Client: The target is the leucine-rich repeat-containing protein C10orf11-like protein from Ostreidae.

Target sequence: MKTLAGFGQYSRRARYEGGDLRFLLDFPQLTCLVLDHNSIESHVKIAAAPNLQTLWVNHNKIKNLGLFISTLCKSCPNLKYLSMMNNEAAPSYFNGGTYQQYADYRHFVIAHFPKLEMLDDKKIEDSERSEAKRIYGRKAIPRNVTATRSILESTKP

Starting minibinder: MIKRTLKLIIDDDKIIELYEVIDKDGKTKQTPLMRIDIDSDNFGEKLEEMKEIAEEIEKEMKK

Co-folded model of the target and the binder:
């Protein structure tokens, strides 16, 4: 039986190009995965893991937030708990990030995971989710009078 | 209610550990099921054994 090109066949140091999590195909019911300190990079390959609820990737080498989160939200759409502290892509006061950079980071991640409850050991507040939806969830509103009226009526609370 | 799940830890490119996690009434117990040294001579055989253990528990989770 051929094994997938996952962790198990190769030394991660010798053949690791930012990580390969496609071995998750062999664990379809896995709910919690801890990958702290594994030199994972932004371009990591991730197979579909629909039952994964908890992912820890602290202390890795993730630099490109957009790339990583785009991949992760497609593969792991049901995450409830994500921690990616101590990665360049996750600004905090511990790595010299400003509060605004930290807030922007949280809103971006929250917008991609509708079921997320906790990010980086901090509960996601309803206000954060509302703000993330405002920033990233809205389509451009047409400026024509007719289209504007129709959109306003469809967005009433 | 008893919730039964699987947890996998990969530590510093050296060790793979599989745990069973049982959550009963807000109390969580983690029971180690298998540990593999990635550099071991029989890594492939042990990885297949770990997948079989996970599959058995997954069948029980669907009951």
């Amino acid at each position: 039986m051929k094994t997938l090109a996952g962790f198990g066949q190769y030394s991660r140091r010798a053949r690791y190009e930012g990580g390969d999590l496609r071995f998750l195909l062999d664990f379809p019911q896995l709910t919690c995965l801890v990958l702290d300190h594994n030199s994972i990079e932004s371009h990591v390959k991730i197979a579909a893991a629909p039952n994964l609820q908890t992912l820890w990737v602290n202390h890795n080498k993730i630099k490109n937030l957009g790339l990583f989160i785009s991949t992760l939200c497609k593969s792991c759409p049901n995450l409830k708990y994500l921690s990616m502290m101590n990665n360049e892509a996750a600004p905090s006061y511990f790595n010299g990030g400003t509060y605004q950079q930290y807030a922007d980071y949280r809103h971006f991640v929250i917008a991609h995971f509708p079921k997320l409850e906790m990010l980086d050991d901090k509960k996601i507040e309803d206000s954060e989710r509302s703000e993330a939806k405002r920033i990233y969830g809205r389509k451009a509103i047409p400026r024509n009078v007719t289209a504007t009226r129709s959109i306003l009526e469809s967005t009433k609370p | 209610m008893i919730k039964r799940t699987l947890k996998l830890i990969i530590d510093d490119d050296k060790i793979i550990e599989l745990y069973e996690v049982i959550d009963k009434d807000g109390k969580t117990k983690q029971t180690p099921l298998m540990r593999i040294d990635i550099d071991s001579d029989n890594f492939g055989e042990k990885l297949e054994e770990m997948k079989e253990i996970a599959e058995e528990i997954e069948k029980e989770m669907k009951k």

Consultant: Every structure and binding outcome here is a computed prediction, not a measurement.

Client: What happens with L6K+E58F? The binder's Leu6, on its first strand, rests on target Leu30 and makes backbone hydrogen bonds to Thr31 and Cys32. Its helical Glu58 lies against target Gln29.

Consultant: Predicted affinity is much lower, and no reliable bound arrangement emerges. Lysine probably makes a poor partner for the nonpolar Leu30, though this variant cannot separate the two changes.

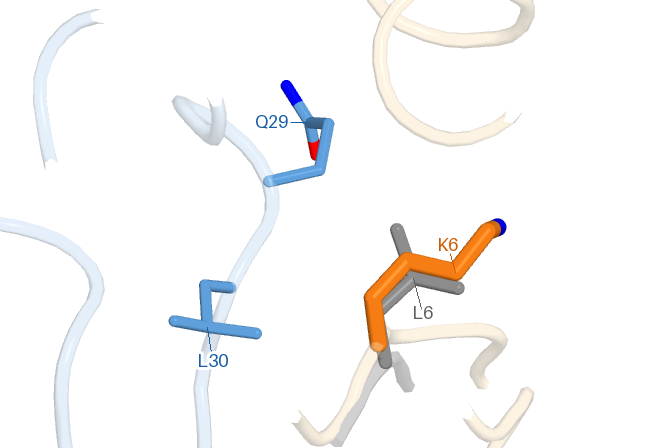
L6K is shown beside target Gln29 and Leu30, with the old side chain gray, the new one orange and target residues blue. Throughout, dashed lines are the polar contacts of just the one model drawn; the discussion ignores those that don't recur across predictions.

Client: And L8P+I9R? On the same strand, Leu8 touches target Phe23, Leu30 and Leu33 and pairs its backbone with Cys32 and Val34. Ile9 sits on target Val34.

Consultant: This is expected to reduce affinity sharply, and the binder finds no dependable placement. Proline lacks the amide hydrogen needed for strand pairing, while arginine brings charge to a nonpolar contact. Either could be responsible.

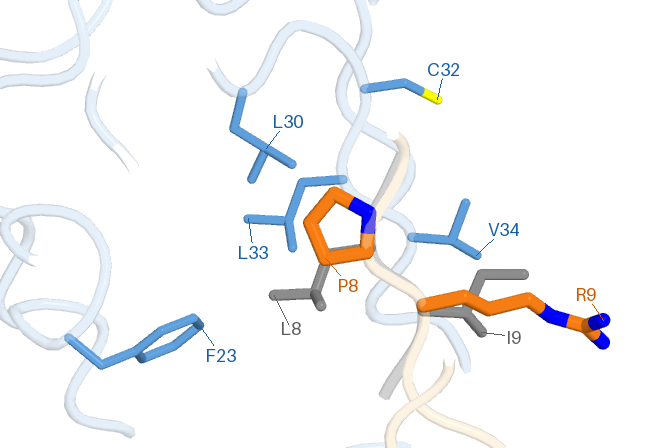
L8P+I9R is laid onto the earlier design's pose, near target Phe23, Leu30, Cys32, Leu33 and Val34.

Client: In K3Y+A54L, the binder's strand residue Lys3 only grazes target Gln53, while its helical Ala54 sits against target Phe27.

Consultant: Predicted affinity is lower, with the docking left uncertain. Leucine may be too bulky where the helix approaches Phe27, but the tyrosine could also contribute.

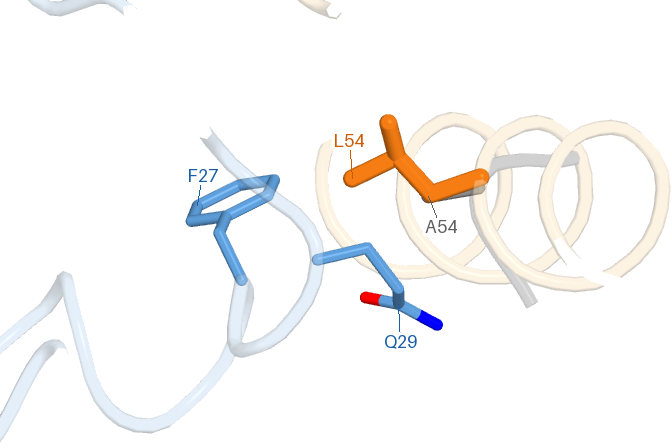
A54L is shown near target Phe27 and Gln29.

Client: What about the charge reversals K7E+E58K? The binder's Lys7 lies over target Cys32, and Glu58 over target Gln29.

Consultant: They are expected to reduce affinity greatly, and no convincing complex forms. Neither original residue has a salt bridge to the target, so the contacts offer no clear explanation.

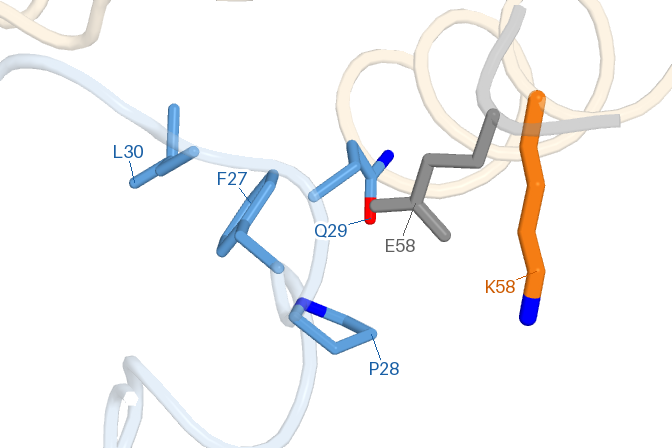
E58K is shown beside target Phe27, Pro28, Gln29 and Leu30.

Client: D12V+A54L alters the binder's loop residue Asp12, which brushes target Asp36, His37 and Asn38, along with Ala54 at target Phe27.

Consultant: Predicted affinity is lower, without a trustworthy pose. Both variants containing Leu54 lose ground, which suggests crowding, but valine may also be ill suited to the polar surroundings of position 12.

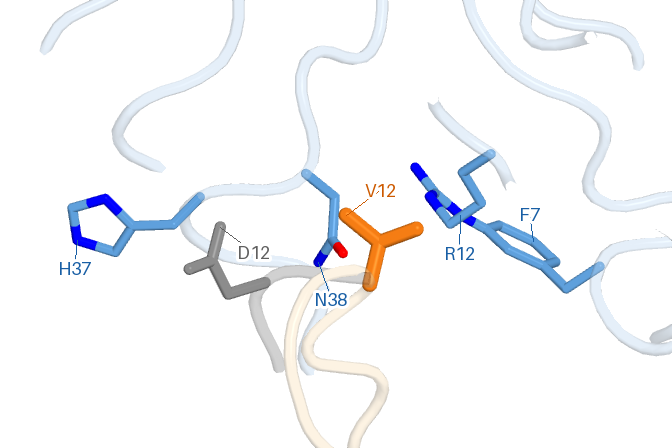
D12V is laid onto the earlier design's pose, near target Phe7, Arg12, His37 and Asn38.

Client: How does L6T+L8V fare? Both binder leucines touch target Leu30, and Leu8 also reaches Phe23 and Leu33.

Consultant: The pair is expected to reduce affinity, and the binder's position becomes unclear. Threonine and valine generally suit strands, but both are shorter than leucine and may leave this hydrophobic patch underfilled.

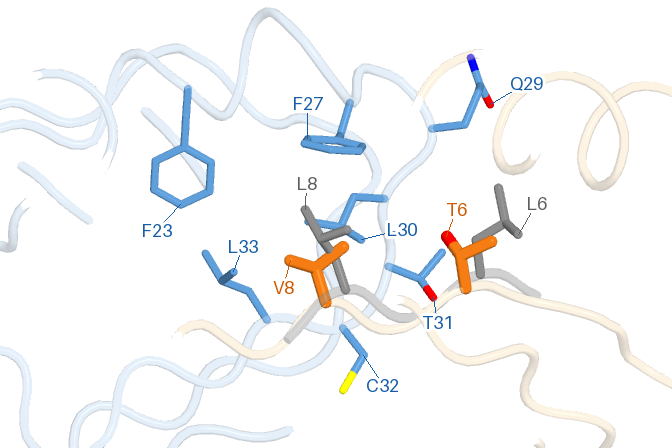
L6T+L8V is shown among target Phe23, Phe27, Leu30 and Leu33.

Client: Consider K7W+K51N. The binder's Lys7 contacts target Cys32, and its helical Lys51 forms a salt bridge with target Asp26.

Consultant: Predicted affinity is lower, and no binding mode is well supported. Neutral asparagine cannot keep the salt bridge, a plausible cost, although the bulky tryptophan may matter too.

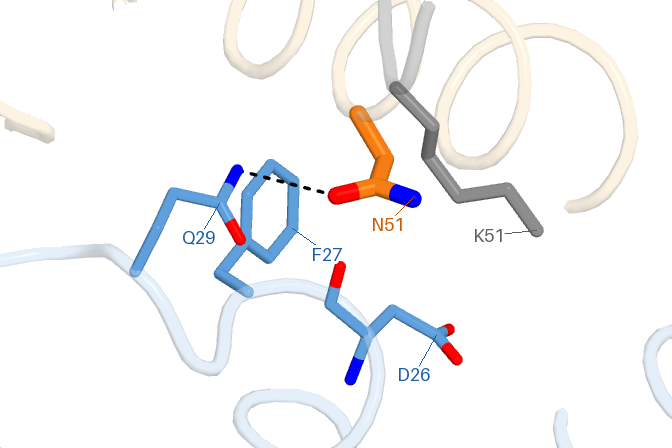
K51N is shown near target Asp26, Phe27 and Gln29.

Client: What of I10P+F43R? The binder's strand residue Ile10 touches target Phe23, Leu35 and Asn38, with backbone hydrogen bonds to Val34 and Asn38. Its helical Phe43 meets target Gly8.

Consultant: Here predicted affinity is far lower, with no credible docking. Proline probably disrupts both pairing and packing, and arginine replaces an aromatic contact with a charge. Their shares are unknown.

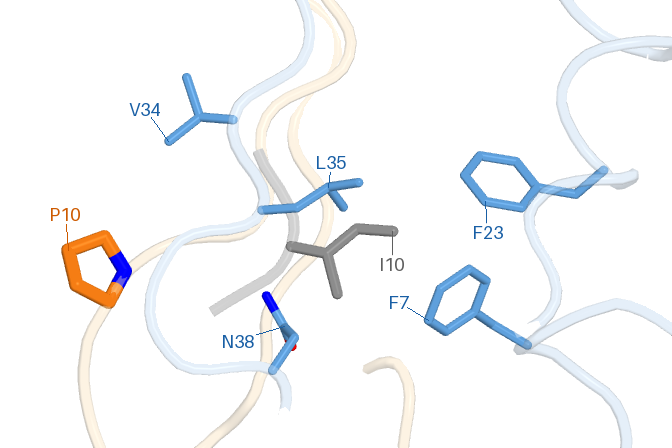
I10P is laid onto the earlier design's pose, near target Phe23, Val34, Leu35 and Asn38.

Client: And L6K alone, replacing the binder leucine that rests on target Leu30?

Consultant: By itself it is expected to reduce affinity steeply, again leaving no reliable pose. Lysine can still make backbone hydrogen bonds, so the likely problem is a charged side chain in a nonpolar site. The earlier loss therefore says little about E58F.

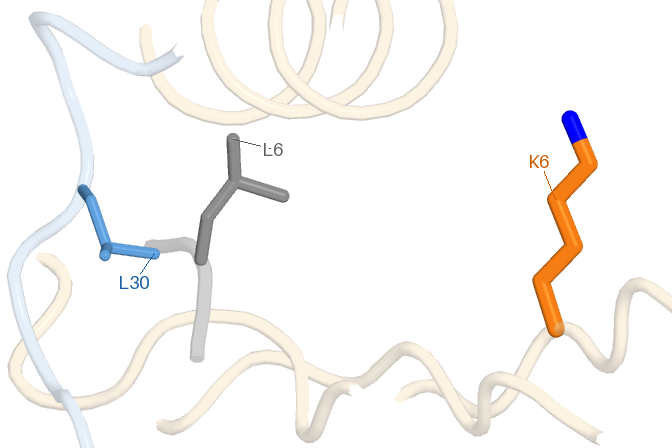
L6K is laid onto the earlier design's pose, beside target Leu30.

Client: I10E replaces the binder isoleucine lying against target Phe23, Leu35 and Asn38. What follows?

Consultant: Predicted affinity is much lower, and the complex is poorly defined. A carboxylate there would probably give up water without gaining a compensating partner. Together with the proline variant, this suggests that position 10 needs a hydrophobic residue able to continue the strand.

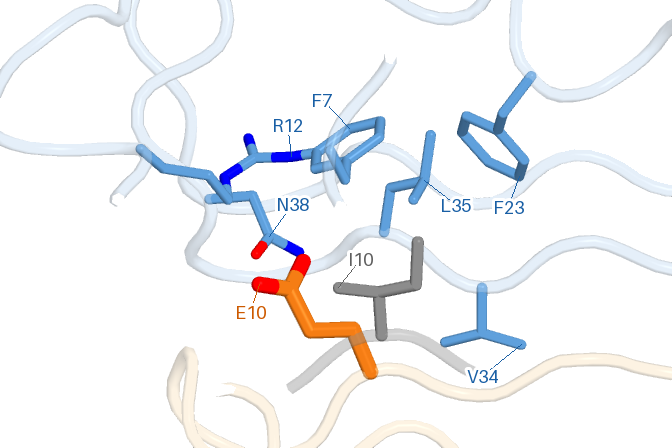
I10E is laid onto the earlier design's pose, near target Phe23, Val34, Leu35 and Asn38.

Client: What does L8K do, given that the binder's Leu8 nestles among target Phe23, Leu30 and Leu33?

Consultant: It is expected to reduce affinity severely, and the binder has no dependable placement. Lysine has the length, but its charged tip likely cannot be buried among these nonpolar side chains.

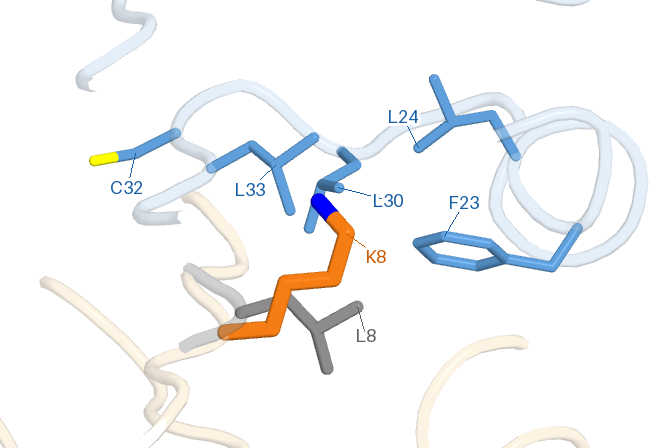
L8K is laid onto the earlier design's pose, among target Phe23, Leu24, Leu30, Cys32 and Leu33.

Client: D12L changes only the binder's Asp12, with its light contact on target Asp36, His37 and Asn38.

Consultant: Predicted affinity is lower, and the pose is uncertain. Such faint contacts hardly explain that. Aspartate may help shape the binder's loop in a way that neither leucine nor valine can.

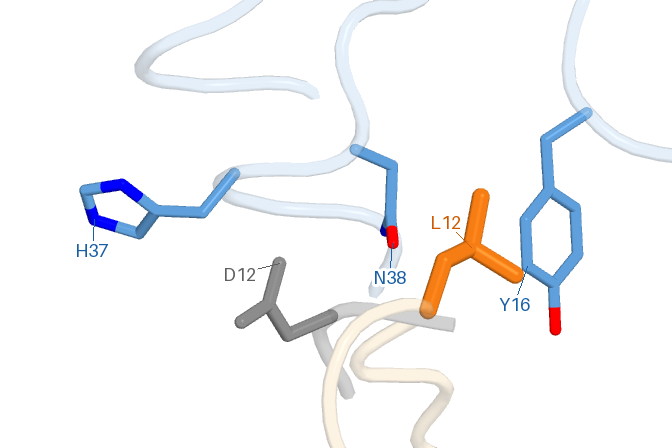
D12L is shown near target Tyr16, His37 and Asn38.

Client: How about T5S+E58D? The binder's strand residue Thr5 touches and hydrogen-bonds to target Thr31, and Glu58 lies against target Gln29.

Consultant: Predicted affinity is much higher, and this variant becomes the reference. Ser5 and Asp58 keep those contacts while the binder shifts. Target Gln29 now also touches binder Leu6 and forms a hydrogen bond with the backbone of Ala54. Shorter side chains with the same chemistry may allow a closer fit, though neither change can be credited alone.

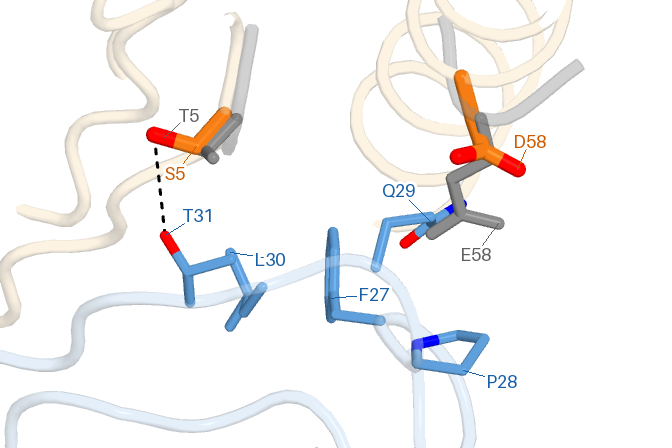
T5S+E58D is shown near target Phe27, Gln29, Leu30 and Thr31.

Client: On that reference, what does D11N+I38R do? The binder's strand residue Asp11 skims target Asn38, and its loop residue Ile38 leans on target Lys2.

Consultant: It is expected to enhance affinity, so both changes join the reference. Asn11 still skims target Asn38, while binder Arg38 lightly touches target Arg13, Ala14, Asp20 and Phe23. As the pose adjusts, binder Asp13 gains contact with target Ser39, and Ser5 loses its hydrogen bond to target Thr31. Better seating of the loops may explain the gain, but the evidence is thin.

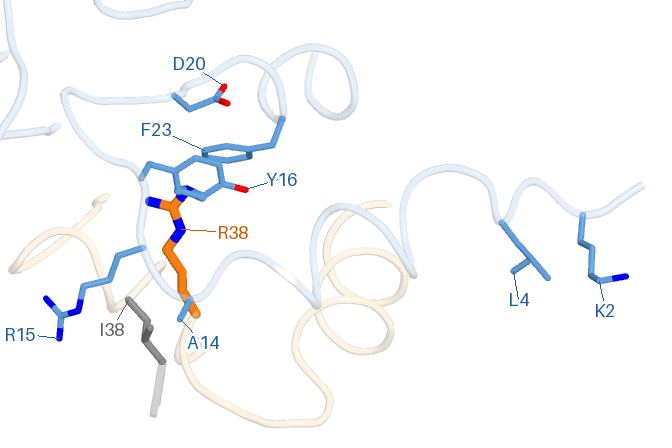
I38R is shown near target Lys2, Ala14, Arg15, Asp20 and Phe23.

Client: Take D13P+R38K. The binder's loop residue Asp13 lies against target Asn38 and Ser39 and hydrogen-bonds to both. Binder Arg38 has those light contacts around target Arg13.

Consultant: Predicted affinity is far lower, so the reference stays. The binder moves, Pro13 has no lasting target contact, and Asp12 loses a backbone hydrogen bond to target Asn38. Lys38 does settle against target Arg13 and makes a backbone hydrogen bond to it. The lost polar network around Asp13 is the likelier cause, though it is not isolated.

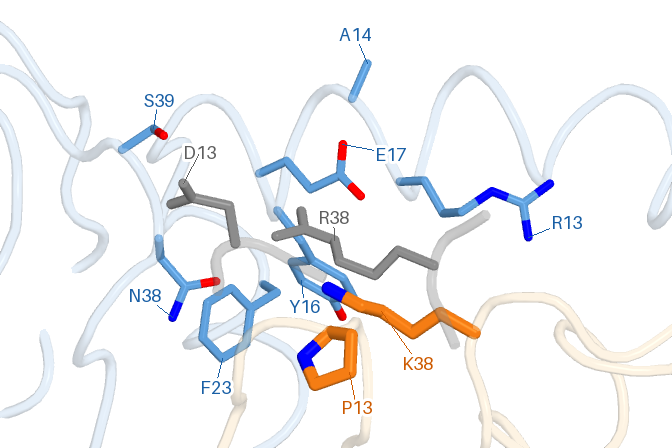
D13P+R38K is shown near target Arg13, Tyr16, Asn38 and Ser39.

Client: In D39V+F43M, the binder's loop residue Asp39 has a salt bridge to target Arg15, and Phe43 now just brushes target Tyr10 and Ser11.

Consultant: This is expected to reduce affinity substantially. Neither new residue holds a consistent target contact. The pose shifts, and binder Asp13 loses its packing against target Asn38 and its hydrogen bonds to Ser39. Removing the salt bridge may be responsible, or Phe43 may help support the binder's own fold.

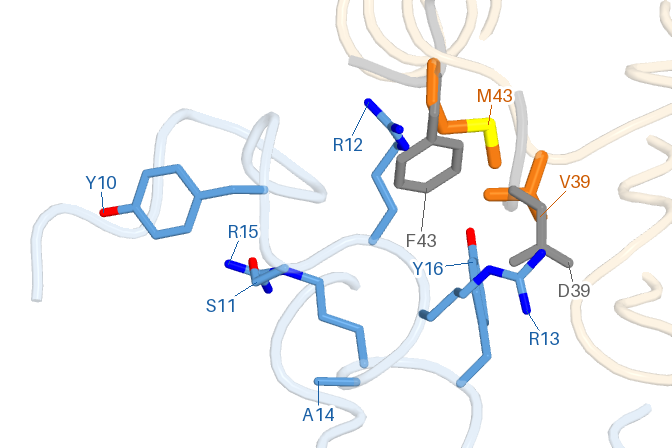
D39V+F43M is shown near target Tyr10, Ser11 and Arg15.

Client: What about E55T? The binder's helical Glu55 makes only glancing contact with target Gln29.

Consultant: Predicted affinity is lower. Thr55 makes no persistent contact, the binder shifts, and its Asp13 lets go of target Ser39. The local contact explains little, but threonine is less favorable in helices, so the effect may be indirect.

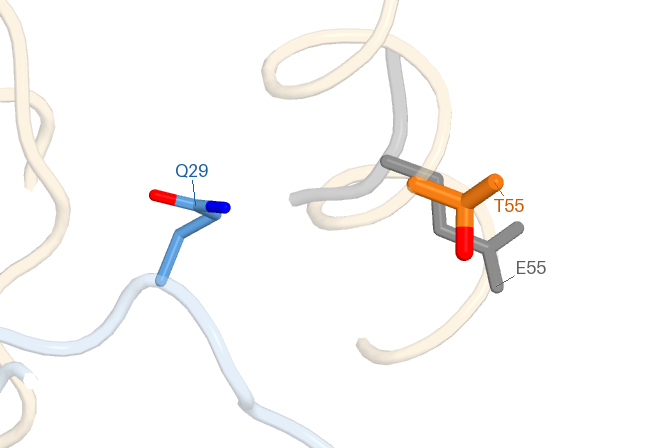
E55T is shown beside target Gln29.

Client: L8M replaces the binder leucine among target Phe23, Leu30 and Leu33, where the backbone pairs with Cys32 and Val34. How does it compare?

Consultant: It is expected to enhance affinity and becomes the new reference. Met8 keeps all those contacts and also reaches target Phe27, although binder Ala54 loses its backbone hydrogen bond to target Gln29. Methionine probably fills the patch better because it is longer than valine or leucine, uncharged unlike lysine, and able to pair as a strand unlike proline.

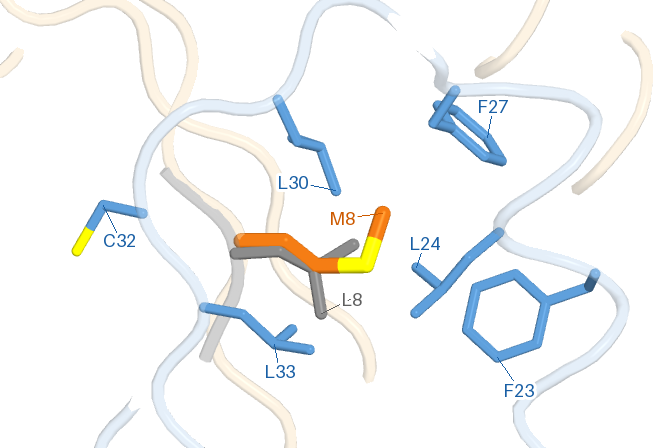
L8M is shown among target Phe23, Leu24, Phe27, Leu30, Cys32 and Leu33.

Client: And F43I+A54D? In the binder's helix, Phe43 grazes target Ser11, and Ala54 sits on target Phe27.

Consultant: Predicted affinity is much lower, and neither change is kept. Ile43 just reaches target Arg12. Asp54 touches target Phe27, Pro28 and Gln29 and hydrogen-bonds to the Gln29 backbone. The shifted binder also gains contacts from Ser5 to target Thr31 and from Leu6 and Ile57 to Gln29. However, Leu6 loses a backbone hydrogen bond to target Thr31, and Asp12 and Asp13 loosen their hold on target Asn38. A larger, charged residue at Phe27 may push the binder out of place, though F43I could share the blame.

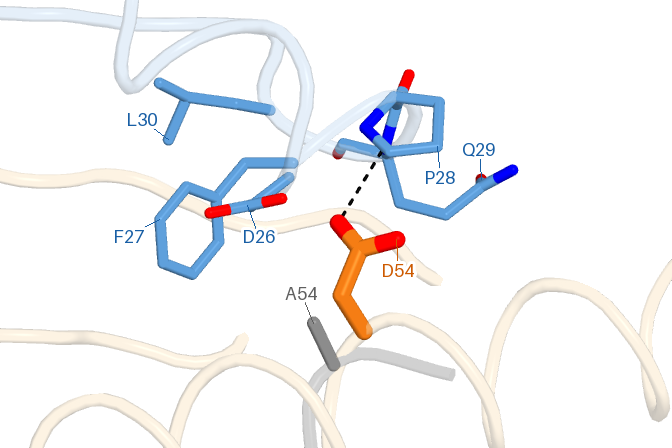
A54D is shown near target Asp26, Phe27, Pro28, Gln29 and Leu30.

Client: Which design is best overall?

Consultant: The one carrying T5S+L8M+D11N+I38R+E58D. Its predicted affinity is much higher than the starting design's, and its interface is modelled with confidence.

Final sequence: MIKRSLKMIINDDKIIELYEVIDKDGKTKQTPLMRIDRDSDNFGEKLEEMKEIAEEIDKEMKK

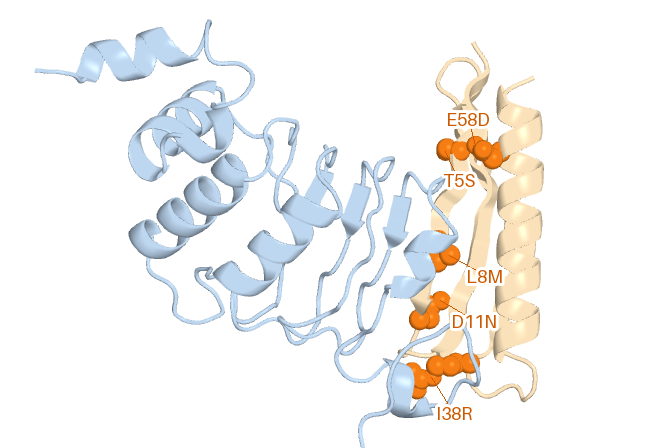
The final complex is shown with the target pale blue, the binder pale orange and the side chains that differ from the start as orange spheres.

Client: What does this target want from a binder?

Consultant: The predictions favor a strand that pairs with target Thr31, Cys32 and Val34 and presents hydrophobic side chains at binder positions 6, 8 and 10. Leu6 covers target Leu30, Met8 spans Phe23, Phe27, Leu30 and Leu33, and Ile10 meets Phe23 and Leu35. A charge at any of the three is strongly disfavored on its own. Variants with proline or shorter side chains there also fare worse.

Beyond the strand, the predictions favor a polar loop, with binder Asp12 and Asp13 hydrogen-bonding to target Asn38 and Asp13 also holding Ser39. On another loop, binder Arg38 ends up against target Arg13 and Arg15.

The binder's helix covers target Phe27 with Leu47, Met50, Lys51 and a small Ala54, while Lys51 pairs with target Asp26. Short polar residues at binder positions 5 and 58 suit target Thr31 and Gln29. These preferences are less certain, since they rest on contacts or paired changes.

The predictions also argue against bulk or charge at binder position 54, nonpolar replacements for Asp12, Asp13 or Asp39, and assuming that a lightly touching residue such as Phe43 or Glu55 is free to change.